# Nanobody substitutions at a thioredoxin interface

The target is thioredoxin from Mucilaginibacter: MIKIIDKTNFRKKVLNGSGLQIARFCAEWSGPCQMMGPIYQEMFDHYSSRASFYKIDVDEAPFLKNQLGVIELPTLFFYKNGKVIEIVTGMTTREFLIEKIEKALNH

The starting nanobody, numbered sequentially like the target: QVQLQESGGGLVQAGGSLRLSCAASEHSLIIYAMGWFRQAPGKEREFVAAIFSDDGIAYYADSVKGRFTISRDNAKRTQYLQMSSLKPEDTAVYYCAAMAYDPDDPGERLPLYWGQGTQVTVSS

All structures and outcomes here are computed predictions, and none has been checked by experiment.

Mutant 1. Y32W+D55N+R109F+L110A ranks far lower than the starting design. In the starting complex, binder Y32 hydrogen-bonds to target R94, binder D55 and R109 form salt bridges with target R94 and E72, and binder L110 lies against target M91, T92 and T93. The substitutions remove both charges and shorten the leucine. No reliable pose emerges, and no single change can be blamed.

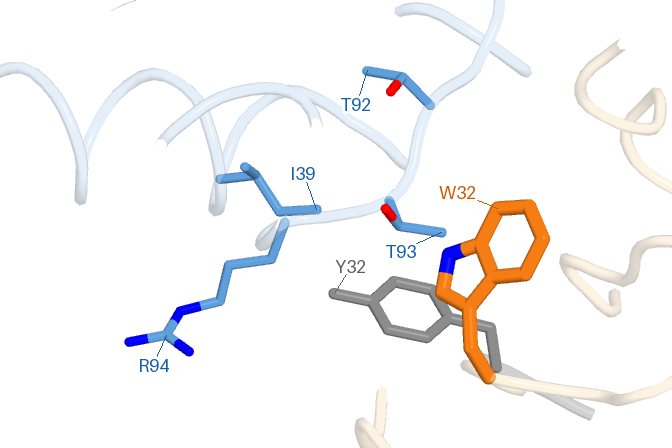
Y32W near target I39, T93 and R94, with the old side chain in gray, the new one in orange and target residues in blue. Only one of the repeated predictions is pictured each time, with dashes for its possible hydrogen bonds; the text follows the consensus of the predictions, so the two can differ.

Mutant 2. A33V+L110A also falls far below the starting design. In CDR1, valine makes fuller contact with target M35 than alanine did. In CDR3, however, A110 only grazes target M91, giving up the leucine's backbone hydrogen bond and its contact with target T92 and T93. Binder E108 and R109 also lose packing, which suggests a loosened loop.

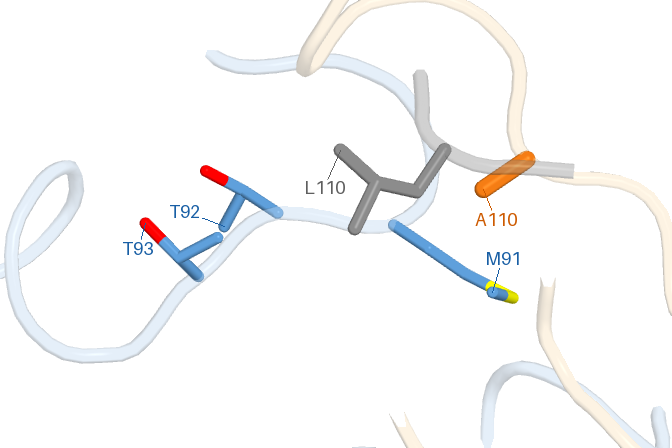
L110A beside target M91, T92 and T93.

Mutant 3. M34V+Y59W+L110I+L112Y ranks much lower, and its placement on the target is uncertain. Binder M34 had hardly any target contact, but Y59 rested on target P38, and L112 sat among target G31, P32, M35 and M91. A larger, more polar tyrosine may fit that nonpolar patch poorly, though any of the substitutions could contribute.

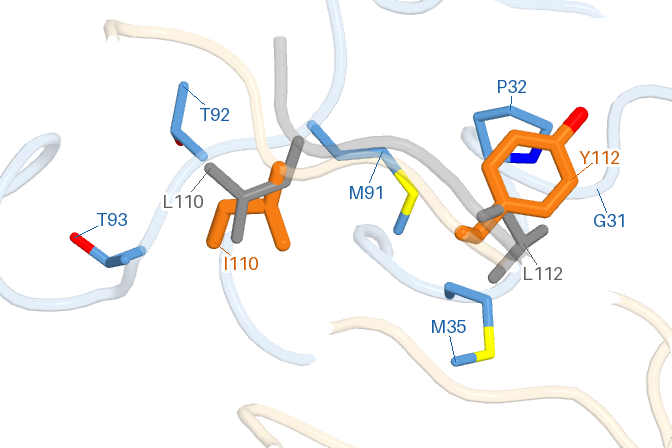
L112Y and L110I with target G31, P32, M35, M91, T92 and T93.

Mutant 4. Y59M alone drops the design far down the ranking. In CDR2, the tyrosine covers target P38 and hydrogen-bonds to target E42. Methionine offers neither a flat ring nor a hydrogen-bond donor, and the model finds no convincing complex. Hydrophobicity alone appears insufficient at this position.

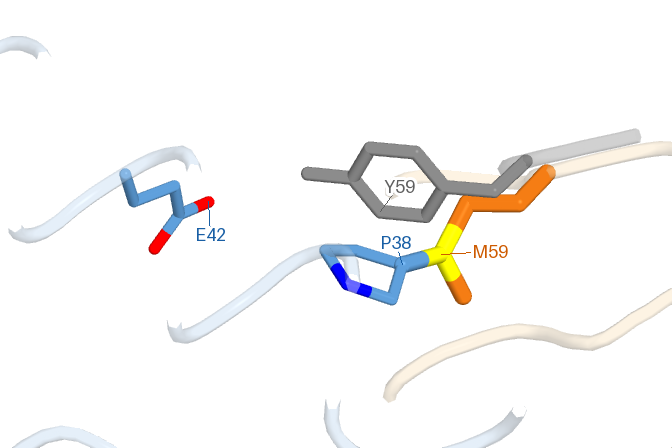
Y59M near target P38 and E42.

Mutant 5. With D55W+R109L, the rank is far lower. Nonpolar side chains replace the binder's salt-bridge partners for target R94 and E72, and no dependable pose remains. Even though D55 sat close to the like charge of target E42, giving up both ion pairs is a plausible cause.

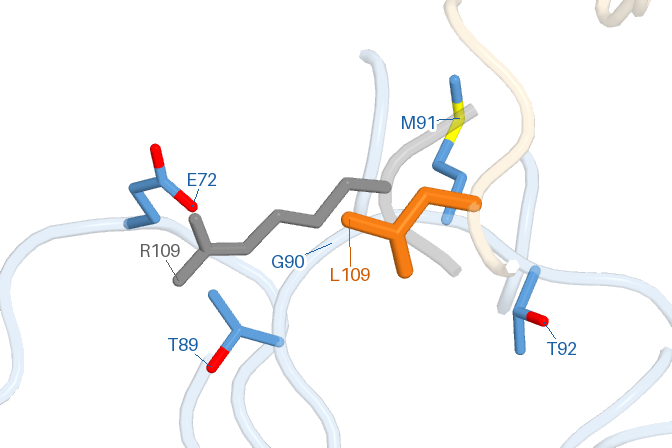
R109L with target E72, T89 and M91.

Mutant 6. Y59F+E108Y+R109P+L112Y ranks far lower, again without a well-defined pose. F59 lacks the hydroxyl that reached target E42, while Y108 and Y112 add bulk where the binder met target F96 and M35. Proline at 109 removes both the charge that paired with target E72 and a backbone NH, and it restricts the loop. These effects cannot be separated.

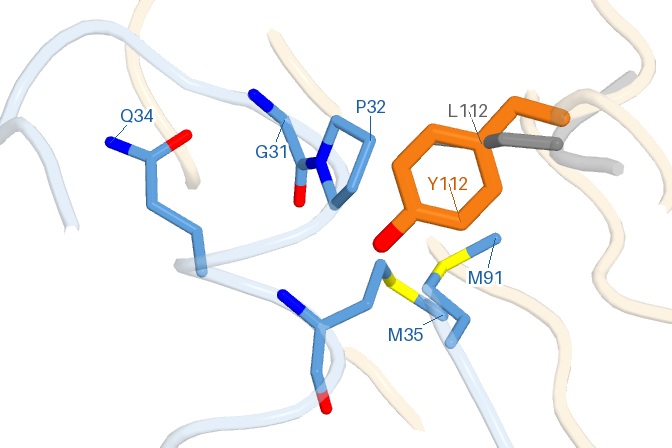
L112Y, overlaid on the earlier design's pose, with target G31, P32, M35 and M91.

Mutant 7. F52L ranks lower than the starting design. Leucine still touches target P38 and I39 from CDR2, but binder A50 loses target M35 and binder Y59 loses its hydrogen bond to target E42. The aromatic ring may help hold its neighbors in place, so a substitution can keep its own contacts and still carry a cost.

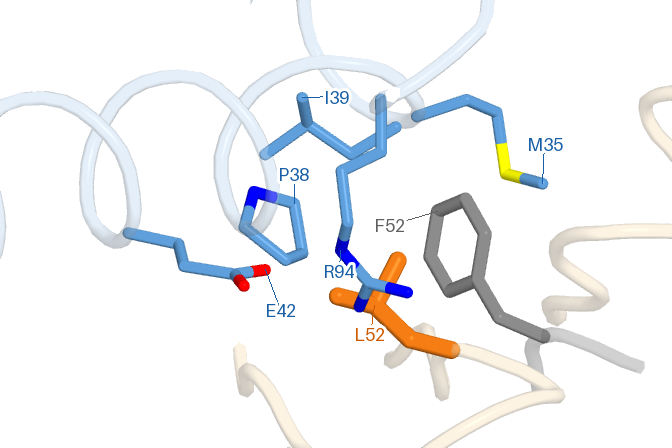
F52L with target M35, P38, I39 and E42.

Mutant 8. I57R+G107R+E108H+L110A ranks higher and becomes the best design so far. Binder positions 57 and 107 previously had no steady contact. Now R57 forms a salt bridge with target E42, and R107 lies against target F96. The backbones of R107 and H108 hydrogen-bond to target T92, and H108 also bonds to target T93 and touches E95 and F96. These gains seem to outweigh the packing lost at binder 109 and 110. A110 keeps its backbone bond to target M91, unlike in mutant 2, so its effect appears to depend on context.

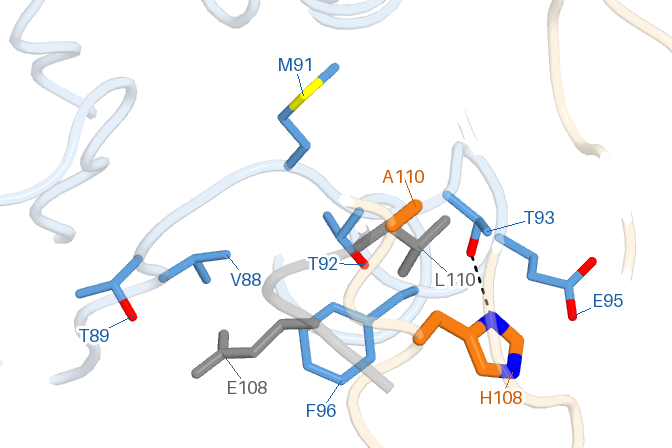
E108H and L110A with target M91, T92, T93, E95 and F96.

Mutant 9. H108R+L112Q ranks lower than mutant 8, and the binder adopts a different pose. R108 pairs with target D45, abandoning the histidine's contacts around target T92 and T93. Q112 leaves the patch around target M35 and M91 and hydrogen-bonds to the backbone of target T92 and R94. The new polar contacts apparently do not repay the loss of the original fit.

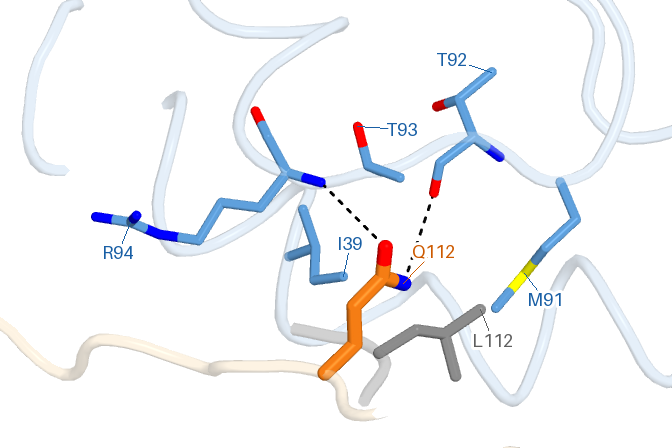
L112Q, with the old binder overlaid on the new pose, near target I39, T92, T93 and R94.

Mutant 10. R107V+H108Y+A110F+L112Y places far below mutant 8. The substitutions replace the CDR3 side chains that met target F96 and T93, and put large rings at binder 110 and 112, both beside target M91. Crowding is a reasonable guess, but there is no trustworthy pose in which to check it.

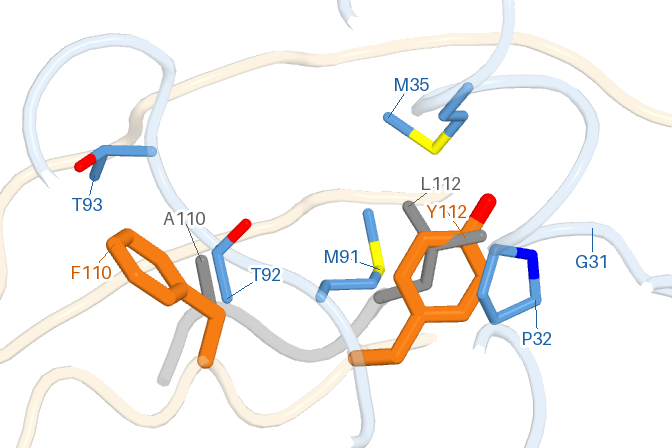
L112Y and A110F with target P32, M35, M91, T92 and T93.

Mutant 11. Y59F+M99E+R107I+A110Y ranks much lower and cannot be placed with confidence. Binder M99, in CDR3, had nestled against target M35, M36 and M91, and burying a glutamate among methionines is expected to be costly. The other changes, next to target P38, F96 and M91, may share the responsibility.

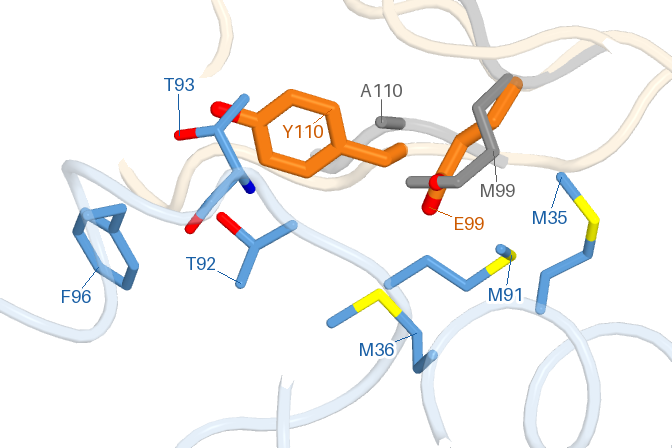
M99E and A110Y, overlaid on the earlier design's pose, with target M35, M36, M91 and T92.

Mutant 12. For Y32F+Y59V, the rank is far lower. F32 touches target I39 and R94 but loses contact with target T93 and the hydrogen bond to the R94 backbone. V59 still reaches target P38, with a much smaller surface. Mutant 4 makes the loss of the ring at 59 a likely contributor, although this pair does not isolate it.

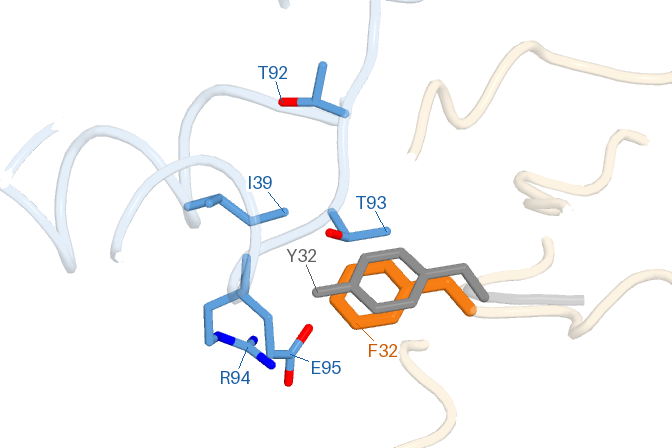
Y32F with target I39, T93 and R94.

Mutant 13. R57I+R107G, which restores two starting residues, ranks far lower than mutant 8. I57 cannot make the salt bridge to target E42. G107 keeps the backbone hydrogen bond to target T92 but has no side chain to lay against target F96. At least one of these arginines therefore matters in this design.

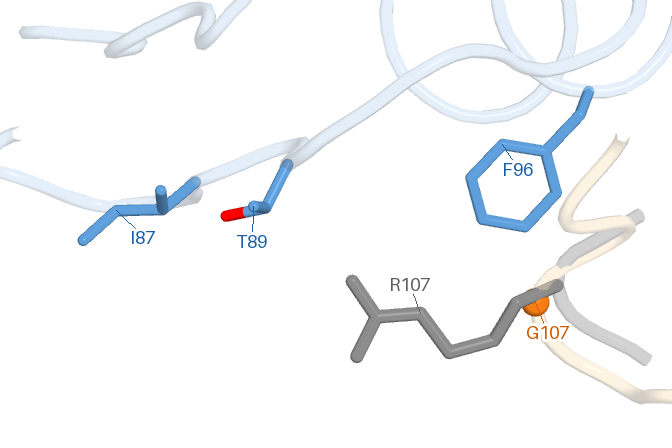
R107G near target I87, T89 and F96.

Mutant 14. Y32Q+H108L ranks lower, so mutant 8 remains the best design so far. Q32 hydrogen-bonds to the backbone of target T92 and R94 but no longer touches target I39. L108 retains contact with target F96 and bonds to T92 and T93 through its backbone, but it lacks histidine's polar ring. Binder R107 also loses its bond to target T92. Either substitution could account for the decline.

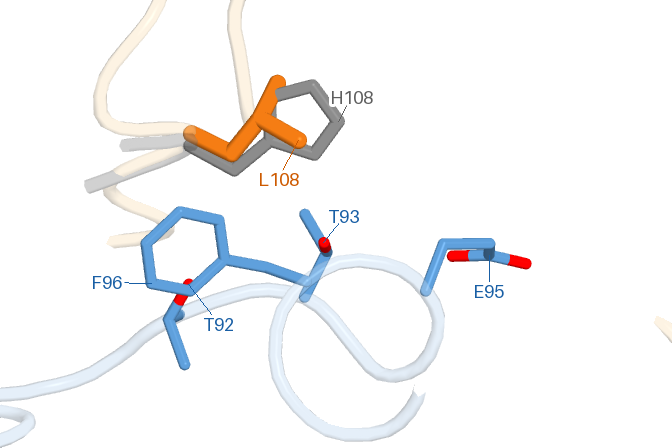
H108L with target T92, T93, E95 and F96.

Mutant 15. Y59W+P111S ranks higher and replaces mutant 8 as the best design so far. Tryptophan keeps the contact with target P38, extends to target M35 and hydrogen-bonds to the backbone of target Q34. In CDR3, S111 only brushes target M91, as proline did. The contacts point to W59, though serine could help by relaxing the loop. The improvement comes even as binder D55 loses its salt bridge to target R94. Y59W was also in mutant 3, where the accompanying changes may have masked any benefit.

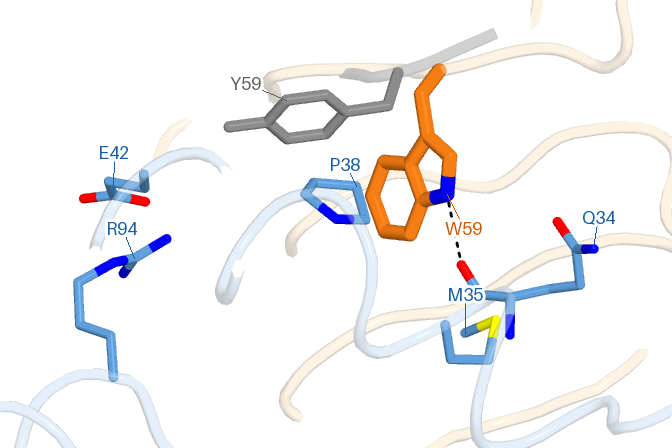
Y59W with target Q34, M35, P38 and E42.

Mutant 16. A50I+M99L falls far below mutant 15. In CDR2, I50 still touches target M35, but binder L99 loses that residue and keeps only target M91. Binder W59 also loses target M35 and its bond to Q34. A larger residue at 50 may crowd the space around the target methionine, or branched leucine may lack the reach of M99.

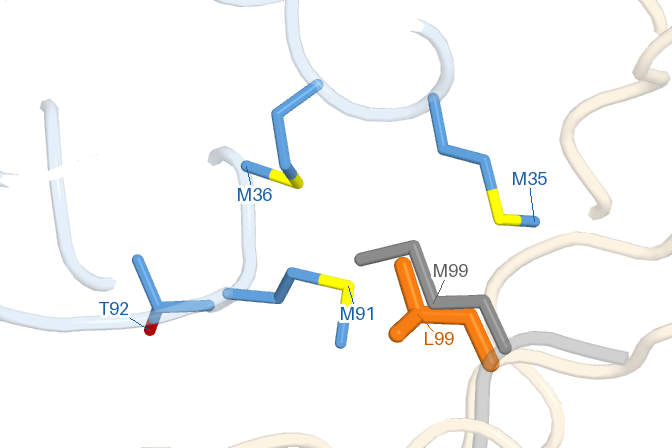
M99L with target M35, M36 and M91.

Mutant 17. D54W+L112F ranks much lower than mutant 15. In CDR2, W54 lies against target R94 where aspartate formed a salt bridge, and binder Y32 loses a hydrogen bond to the same arginine. F112 touches the same target residues as leucine did. The lost ion pair is the more visible explanation, though a cost from the larger ring cannot be excluded.

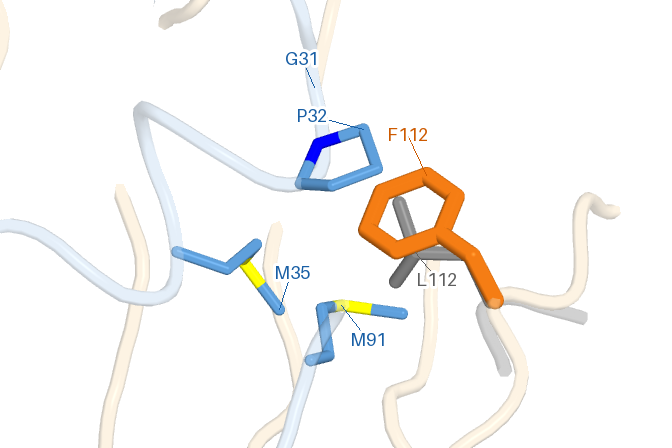
L112F with target G31, P32, M35 and M91.

Mutant 18. Y32I ranks higher than mutant 15 and is carried forward. Isoleucine keeps the contact with target T93 but gives up target I39 and the hydrogen bonding to target R94. The contacts do not explain the improvement. Because this is a single substitution, it does show that the tyrosine's hydrogen bonds are dispensable in this design.

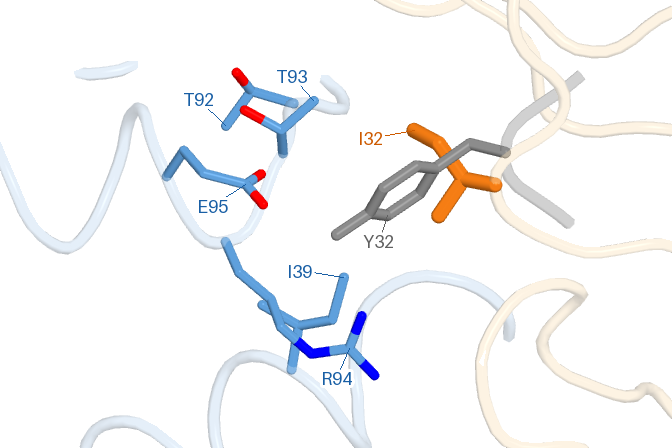
Y32I with target I39, T93 and R94.

Mutant 19. W59L+Y101R ranks far lower than mutant 18. L59 retains target P38 but loses target M35 and the bond to the Q34 backbone. In CDR3, R101 makes only slight contact with target T93, which the tyrosine had rested against. Binder R107 gains a salt bridge to target E86 but also approaches the like charge of target K100. The loss of either aromatic side chain could explain the result.

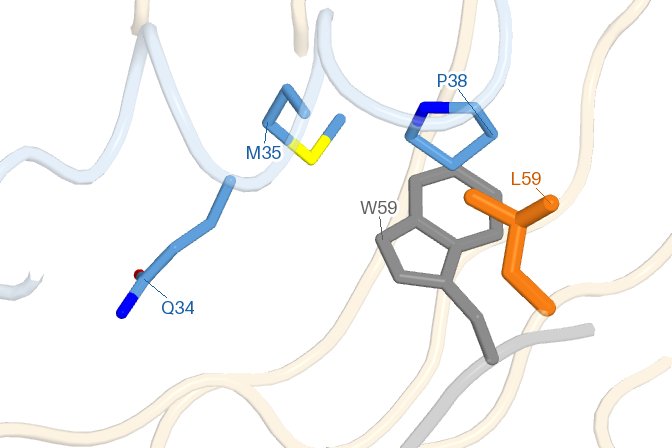
W59L with target Q34, M35 and P38.

The best design overall is mutant 18, which carries Y32I+I57R+Y59W+G107R+E108H+L110A+P111S. It ranks far higher than the starting design, and its interface is predicted with confidence.

Its sequence is: QVQLQESGGGLVQAGGSLRLSCAASEHSLIIIAMGWFRQAPGKEREFVAAIFSDDGRAWYADSVKGRFTISRDNAKRTQYLQMSSLKPEDTAVYYCAAMAYDPDDPRHRASLYWGQGTQVTVSS

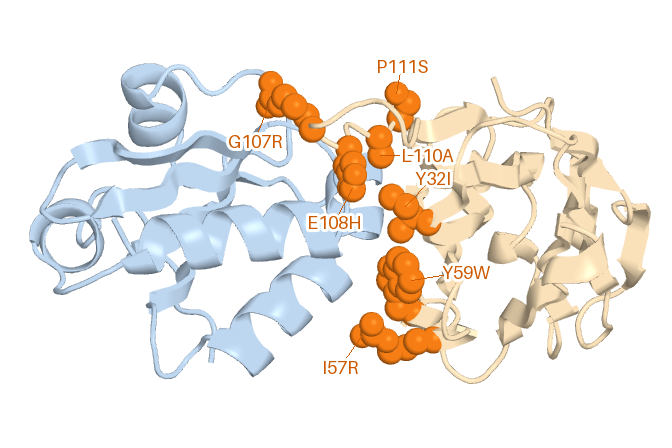
The final complex, with the target in pale blue, the binder in pale orange and the side chains that differ from the start as orange spheres.

The predictions favor a binder that covers the target's nonpolar patch around M35 and M91 with closely fitting side chains: small A50, flexible M99 and aliphatic L112, supported by framework F37. Along the helix bearing target Q34, P38 and I39, they favor aromatic residues, namely binder F47, F52 and W59. Position 59 appears to suit a large ring that can also donate a hydrogen bond.

At target M91 to F96, the favored CDR3 makes backbone hydrogen bonds through R107, H108 and A110, and lays R107 and H108 against target F96. Binder Y101 and the aliphatic I32 meet target T93. Around these contacts, complementary charges pair binder R57 with target E42, binder D54 with target R94, and binder R109 with target E72.

The predictions argue against replacing the ring at binder 52 or 59 with a non-aromatic side chain. With less certainty, because the changes came in groups, they also disfavor stripping those paired charges, putting a charge at 99, or adding bulk at 50, 110 or 112.